Designing a nanobody against RsfS

The target is the ribosomal silencing factor RsfS from an unclassified Sulfurovum bacterium.

Target sequence: METKLELIKKILDEKKAEDIESVDLSNIDYIAQKVVIASSLGGKHTDALYIHLKEALREHGEKFVATDETEDWIVADLGDIMIHIMTPQYRKIYTIEKFLEELKQSKREFI

The binder is a nanobody of 113 residues, starting from this sequence: QVQLQESGGGLVQPGGSLRLSCAASGTIYPMILAGWYRQAPGKERELVASIYTKLAIHYAESVEGRFTISRDNVKNTLYLQMNSLKPEDTAMYYCRDYATESWGQGTQVTVSS

Folding the sequences together gives this model.
């Protein structure tokens, strides 16, 4: 059976998102178990990726519990998986991977 | 060059409250990826709370329910509301902006009777 993570990455890839990455946080005490990060080609593509992802997930019985939508950066919370769709400019400025790495390092000290 | 300045620390009795502020200057980018750390004497620096976007807020177990992180993007200021303070919350508190990899210089919080 295809996992929810695999479905998300497949949809993003099919809709031409770039640099699709995922980070597994299941070994630390954090609100999301996994984070997916993908680059859009620009603001309109950012919105289009989100709309396609939302529709496809709904067809599989999944609904976002919350979203934070801007032209250059959409964050969508699926509960266990947090999804970031960002323009390349915003992805360079806000390096989610560095943030998650520091978080894993800090949380490991508490576990 | 980005600079982070914490304020709002002080001496407070157990059960009291403090509100920490961290103002960023030298950047036009809001502190969207940010957090508060603390370090007590003789201990390692530990994460207290983090925020990335308004959706992803995380707290250390020891402070959950008592502390609230928030952000004002217009003022480019990060806040930590600390309620029901305990002696074990005594520490130097540091602001972290992950995007610029910046630390503030810290503000001391002392909880004692």
């Amino acid at each position: 059976m295809e996992t929810k993570l695999e479905l998300i990455k497949k949809i993003l890839d099919e809709k031409k998102a770039e640099d699709i990455e995922s980070v597994d946080l299941s070994n630390i005490d954090y609100i999301a178990q996994k984070v997916v990060i993908a680059s859009s080609l620009g603001g309109k593509h950012t919105d289009a990726l989100y709309i396609h992802l939302k529709e496809a997930l709904r067809e599989h019985g999944e609904k976002f519990v919350a979203t934070d939508e801007t032209e250059d950066w959409i964050v969508a919370d699926l509960g266990d998986i947090m999804i970031h769709i960002m323009t390349p400019q915003y992805r360079k400025i806000y390096t989610i991977e560095k943030f998650l790495e520091e978080l894993k390092q800090s949380k490991r000290e508490f576990i | 060059q980005v600079q982070l300045q914490e304020s709002g620390g002080g001496l407070v009795q157990p059960g009291g409250s403090l509100r920490l502020s961290c103002a960023a200057s030298g950047t036009i980018y809001p502190m969207i990826l940010a957090g508060w750390y603390r370090q007590a004497p003789g201990k390692e620096r530990e994460l207290v709370a983090s925020i990335y976007t308004k959706l992803a807020i995380h707290y250390a177990e020891s402070v959950e329910g008592r502390f609230t992180i928030s952000r004002d993007n217009v003022k480019n200021t990060l806040y930590l509301q600390m309620n029901s303070l305990k002696p074990e919350d005594t520490a130097m508190y540091y602001c972290r902006d992950y995007a610029t990899e910046s630390w503030g210089q810290g503000t001391q919080v002392t909880v004692s009777s």

The site on the target includes a largely hydrophobic patch (Ile93, Tyr94, Ile96 and Phe99), the charged Lys98 and Glu102, strands carrying Asp68, Trp73, Val75 and His84, and a loop from Asp29 to Ile31. Numbering is sequential along each chain rather than by an antibody scheme. All structures and binding effects here are computed, not measured. Each candidate makes one substitution in the working design, the best nanobody so far.

Should tyrosine 52 to phenylalanine, in CDR2, go into the working design?

Result: It is optional, as predicted binding seems unaffected, and tyrosine stays. Tyr52 lies against the target's Tyr30, His84 and Phe99, whereas phenylalanine meets Trp73, His84 and Ile96. The hydroxyl appears to offer no net benefit.

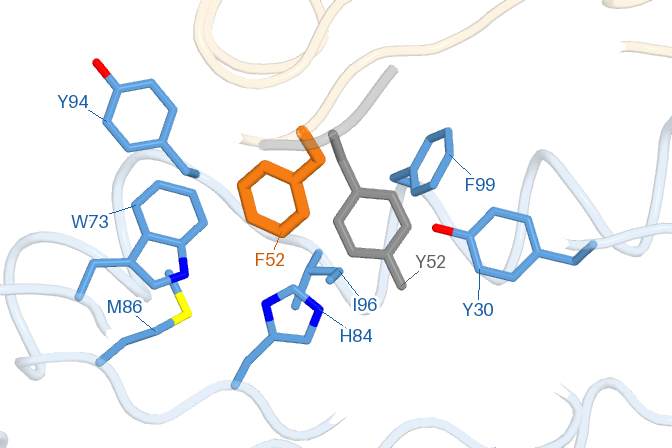
Tyrosine 52 to phenylalanine, with the old side chain gray, the new one orange, and target residues including Tyr30, Trp73, His84 and Phe99 blue. These views use one predicted model apiece and draw its polar contacts as dashes; some don't hold up in repeat predictions, and the text doesn't count them.

Is alanine 99 to threonine, in CDR3, a downgrade from the working design?

Result: No, it is predicted to be a lateral move and is not kept. Both side chains rest on the target's Tyr94, and threonine's extra methyl and hydroxyl find no new partner.

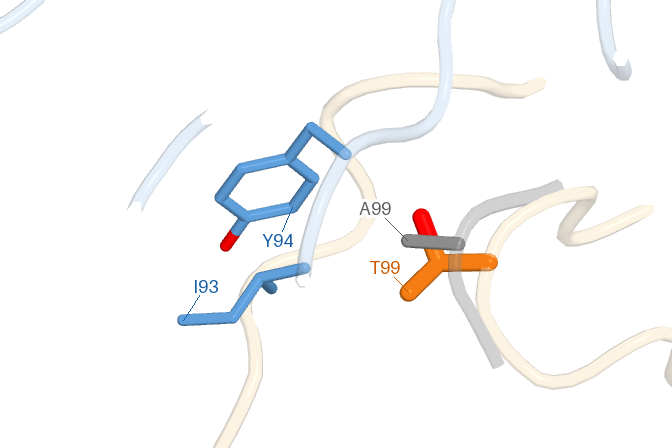
Alanine 99 to threonine, beside target Ile93 and Tyr94.

True or false: arginine 96 to leucine, in CDR3, weakens predicted binding.

Result: True, so arginine stays. Arg96 forms a salt bridge with the target's Glu102, which uncharged leucine cannot do. That is a plausible cause, although this candidate cannot be placed reliably on the target.

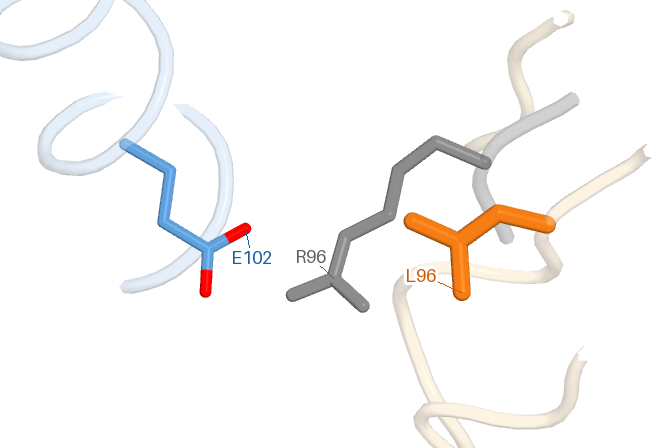
Arginine 96 to leucine, with target Glu102.

Should tyrosine 52 to alanine, in CDR2, be carried forward?

Result: Yes, it greatly boosts predicted binding and joins the working design. Alanine gives up the ring's contacts with target Tyr30, His84 and Phe99 and has no stable partner here. However, the binder's Thr53 and the backbone of Lys54 gain hydrogen bonds to target Asp68. Since phenylalanine makes little difference, removing the bulky ring may be what lets the loop settle better.

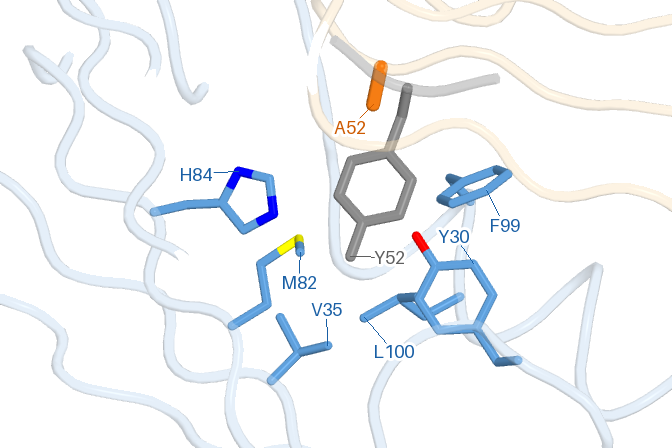
Tyrosine 52 to alanine, among target Tyr30, His84 and Phe99.

Does tyrosine 29 to phenylalanine, in CDR1, count as a downgrade?

Result: No, modelled binding is about level, and tyrosine is retained. Either ring leans on the target's Ile93, a nonpolar contact that should need no hydroxyl.

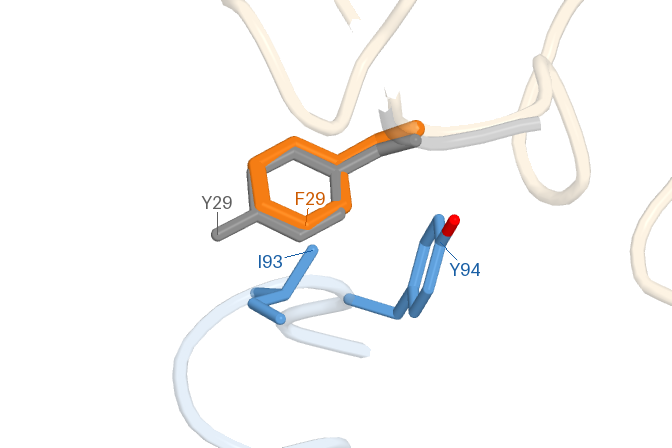
Tyrosine 29 to phenylalanine, near target Ile93 and Tyr94.

True or false: alanine 99 to valine, in CDR3, is expected to make a weaker binder.

Result: False; predicted binding barely shifts, and alanine stays. In the working design Ala99 touches target Ile93 and Tyr94, while valine touches only Tyr94. Hydrogen bonds to target Tyr94 and Asp68 also disappear without evident cost, a warning against explaining outcomes by those bonds alone.

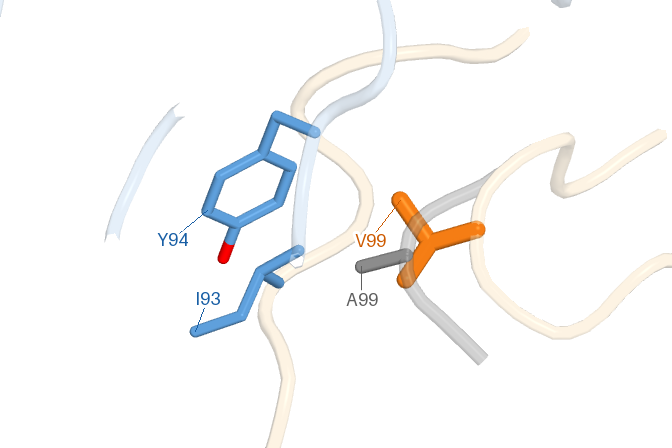
Alanine 99 to valine, with target Ile93 and Tyr94.

Does tyrosine 98 to histidine, in CDR3, belong in the working design?

Result: It is optional and is left out, since computed binding is much the same. The smaller, more polar ring still sits against the target's Phe99 and Glu102, apparently an adequate replacement.

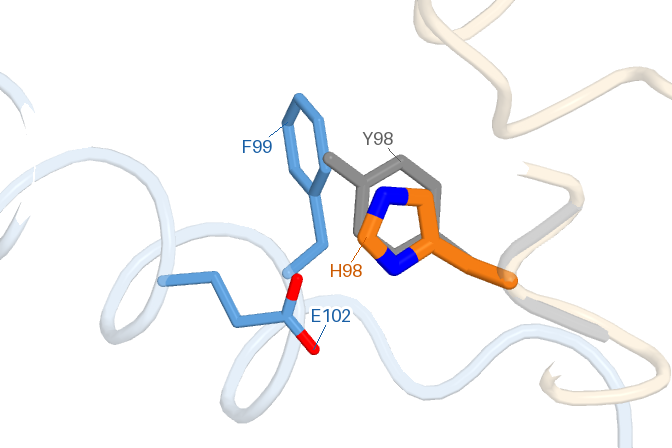
Tyrosine 98 to histidine, beside target Phe99 and Glu102.

Should alanine 56 to valine, in CDR2, be considered a downgrade?

Result: Yes, it is a predicted downgrade and is dropped. Alanine only grazes target Tyr30, Ile31 and Met82, and valine also brushes Val75 and His84 without packing firmly. Binder Thr53 loses its hydrogen bond to target Asp68, and binder His58 its packing against target Asp29, so the branched side chain may nudge the loop out of place.

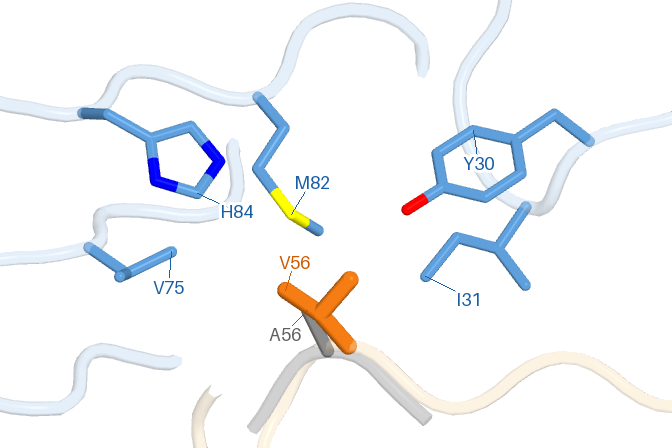
Alanine 56 to valine, among target Tyr30, Ile31, Val75, Met82 and His84.

True or false: proline 30 to aspartate, in CDR1, lowers modelled affinity.

Result: True, and proline remains. The backbone of Pro30 hydrogen-bonds to target Tyr94, whereas aspartate hardly reaches that residue. Binder Glu64 also comes near the like-charged target Asp29. Proline's rigid ring probably holds the loop in a useful shape.

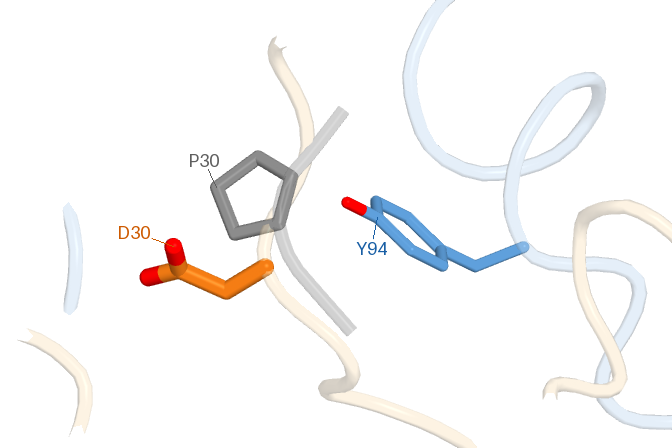
Proline 30 to aspartate, with target Tyr94.

Should leucine 33 to tyrosine, in CDR1, be adopted?

Result: No, it severely undermines predicted binding. Leucine nestles among the target's Tyr94, Ile96 and Phe99. A large ring with a polar tip may not fit there, though no dependable structure of this complex is available to check.

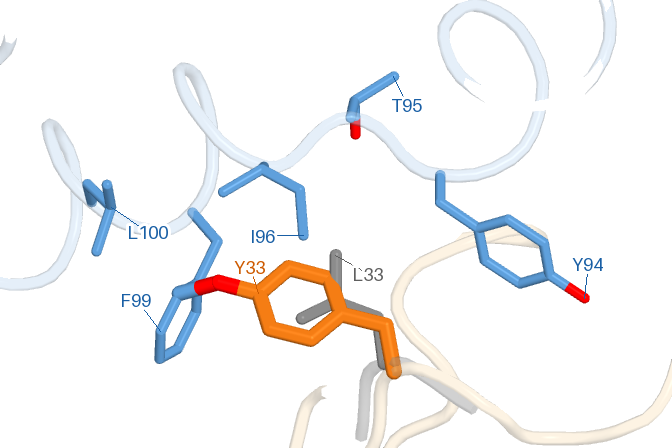
Leucine 33 to tyrosine, among target Tyr94, Ile96 and Phe99.

Is proline 30 to tyrosine, in CDR1, a step down from the working design?

Result: Yes, a large predicted step down, so it is discarded. The backbone hydrogen bond to target Tyr94 again gives way to a glancing touch, and binder Glu64 again approaches target Asp29. Binder Thr53 also loses its bond to target Asp68. Two very different replacements both do harm, which points to proline's control of the backbone.

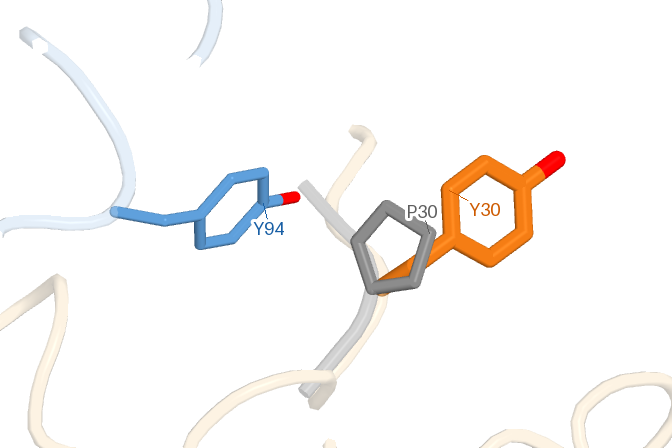
Proline 30 to tyrosine, beside target Tyr94.

True or false: serine 50 to asparagine, in CDR2, weakens computed binding.

Result: False; the prediction hardly moves, and serine stays. Both residues contact target Phe99. Among other shifts, binder Tyr37 gains a hydrogen bond to target Glu102 while those to target Asp68 are lost, so gains and losses may cancel.

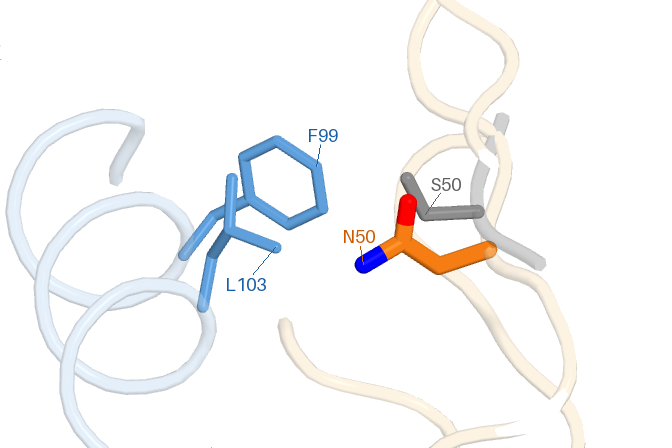
Serine 50 to asparagine, near target Phe99 and Leu103.

Should tyrosine 98 to alanine, in CDR3, go forward?

Result: It is optional, with predicted binding about unchanged, and is not taken up. Alanine keeps contact with target Phe99 but loses Glu102. Binder Leu33, Ser50 and Ala52 pick up packing on target Trp73, Leu103 and Phe99 respectively, perhaps making up for the missing ring.

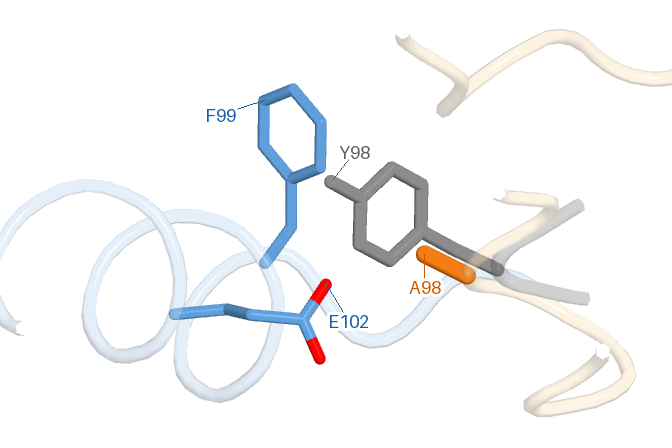
Tyrosine 98 to alanine, with target Phe99 and Glu102.

Would isoleucine 32 to leucine, in CDR1, be a downgrade?

Result: No, it is a large predicted upgrade, and this candidate becomes the working design. Both isomers lie against target Trp73 and Tyr94. Elsewhere, binder Tyr98 gains a hydrogen bond to target Glu102, while binder Arg96 nears the like-charged target Lys98. These contacts do not explain so large a gain, but moving the branch one carbon from the backbone may improve the fit against the aromatic rings.

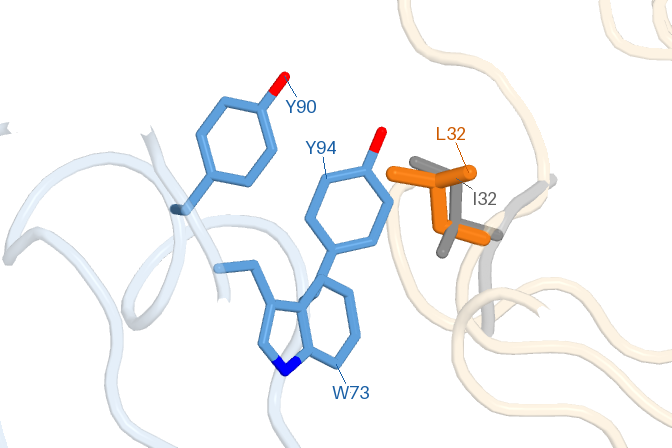
Isoleucine 32 to leucine, among target Trp73, Tyr90 and Tyr94.

True or false: leucine 33 to serine, in CDR1, reduces expected affinity.

Result: True, predicted binding becomes far weaker, and leucine stays. Leu33 now packs against target Tyr94, Thr95, Ile96 and Phe99, whereas serine merely skims Tyr94 and Phe99. A small polar group probably leaves this hydrophobic space unfilled.

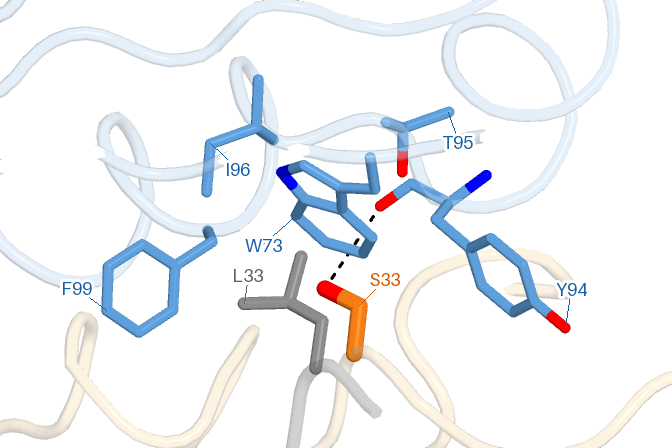
Leucine 33 to serine, with target Tyr94, Thr95, Ile96 and Phe99.

Should leucine 33 to asparagine enter the working design?

Result: No, modelled binding falls sharply. Asparagine hydrogen-bonds to the backbone of target Tyr94 and still touches Ile96, but leucine's packing on Tyr94, Thr95 and Phe99 is gone. Binder Tyr98 also lets go of target Glu102. Even at a similar size, a polar side chain seems a poor exchange for buried hydrocarbon.

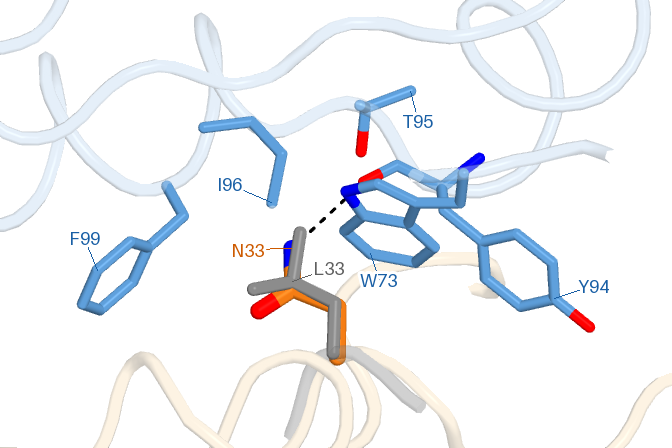
Leucine 33 to asparagine, near target Tyr94, Thr95, Ile96 and Phe99.

Does leucine 33 to isoleucine amount to a downgrade?

Result: Yes, predicted binding is weaker, though less drastically than with serine or asparagine, and leucine is retained. Isoleucine keeps target Tyr94, Ile96 and Phe99 and trades Thr95 for Trp73, while binder Tyr98 loses its hydrogen bond to target Glu102. Shape appears to matter here as well as hydrophobicity.

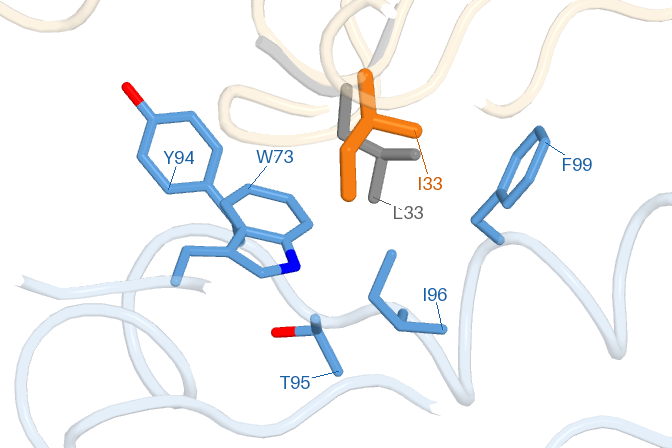
Leucine 33 to isoleucine, among target Trp73, Tyr94, Thr95, Ile96 and Phe99.

The best design overall carries tyrosine 52 to alanine and isoleucine 32 to leucine. It is predicted to bind far better than the starting nanobody, and its interface is modelled with confidence.

Final sequence: QVQLQESGGGLVQPGGSLRLSCAASGTIYPMLLAGWYRQAPGKERELVASIATKLAIHYAESVEGRFTISRDNVKNTLYLQMNSLKPEDTAMYYCRDYATESWGQGTQVTVSS

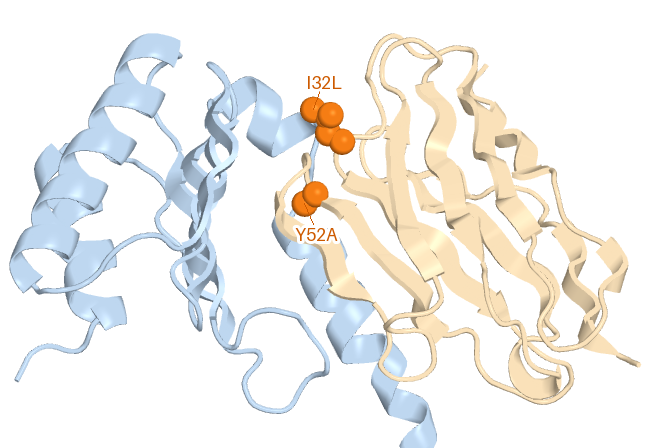
The whole final complex, with the target pale blue, the binder pale orange, and the substituted Leu32 and Ala52 side chains as orange spheres.

The predictions favor a binder whose CDR1 fits closely against the target's hydrophobic surface. They prefer leucine at position 32, against target Trp73 and Tyr94, and leucine at 33, against target Tyr94, Thr95, Ile96 and Phe99. Isoleucine is poorer at both. Proline at 30 is favored too, with its backbone bonded to target Tyr94.

In CDR2 they favor small side chains, with alanine at both 52 and 56. In that arrangement binder Thr53, Lys54 and Leu55 lie along the target strands around Asp68, and binder His58 reaches the target loop at Asp29. In CDR3 they favor the positive Arg96 opposite target Glu102; the salt bridge from binder Glu101 to target Lys98 is present but untested. Binder positions 29, 50, 98 and 99 tolerate the substitutions tried without improving.

The changes to avoid, on these predictions, are a polar or aromatic residue at 33, loss of Pro30 or of the charge at 96, a ring at 52, and added bulk at 56.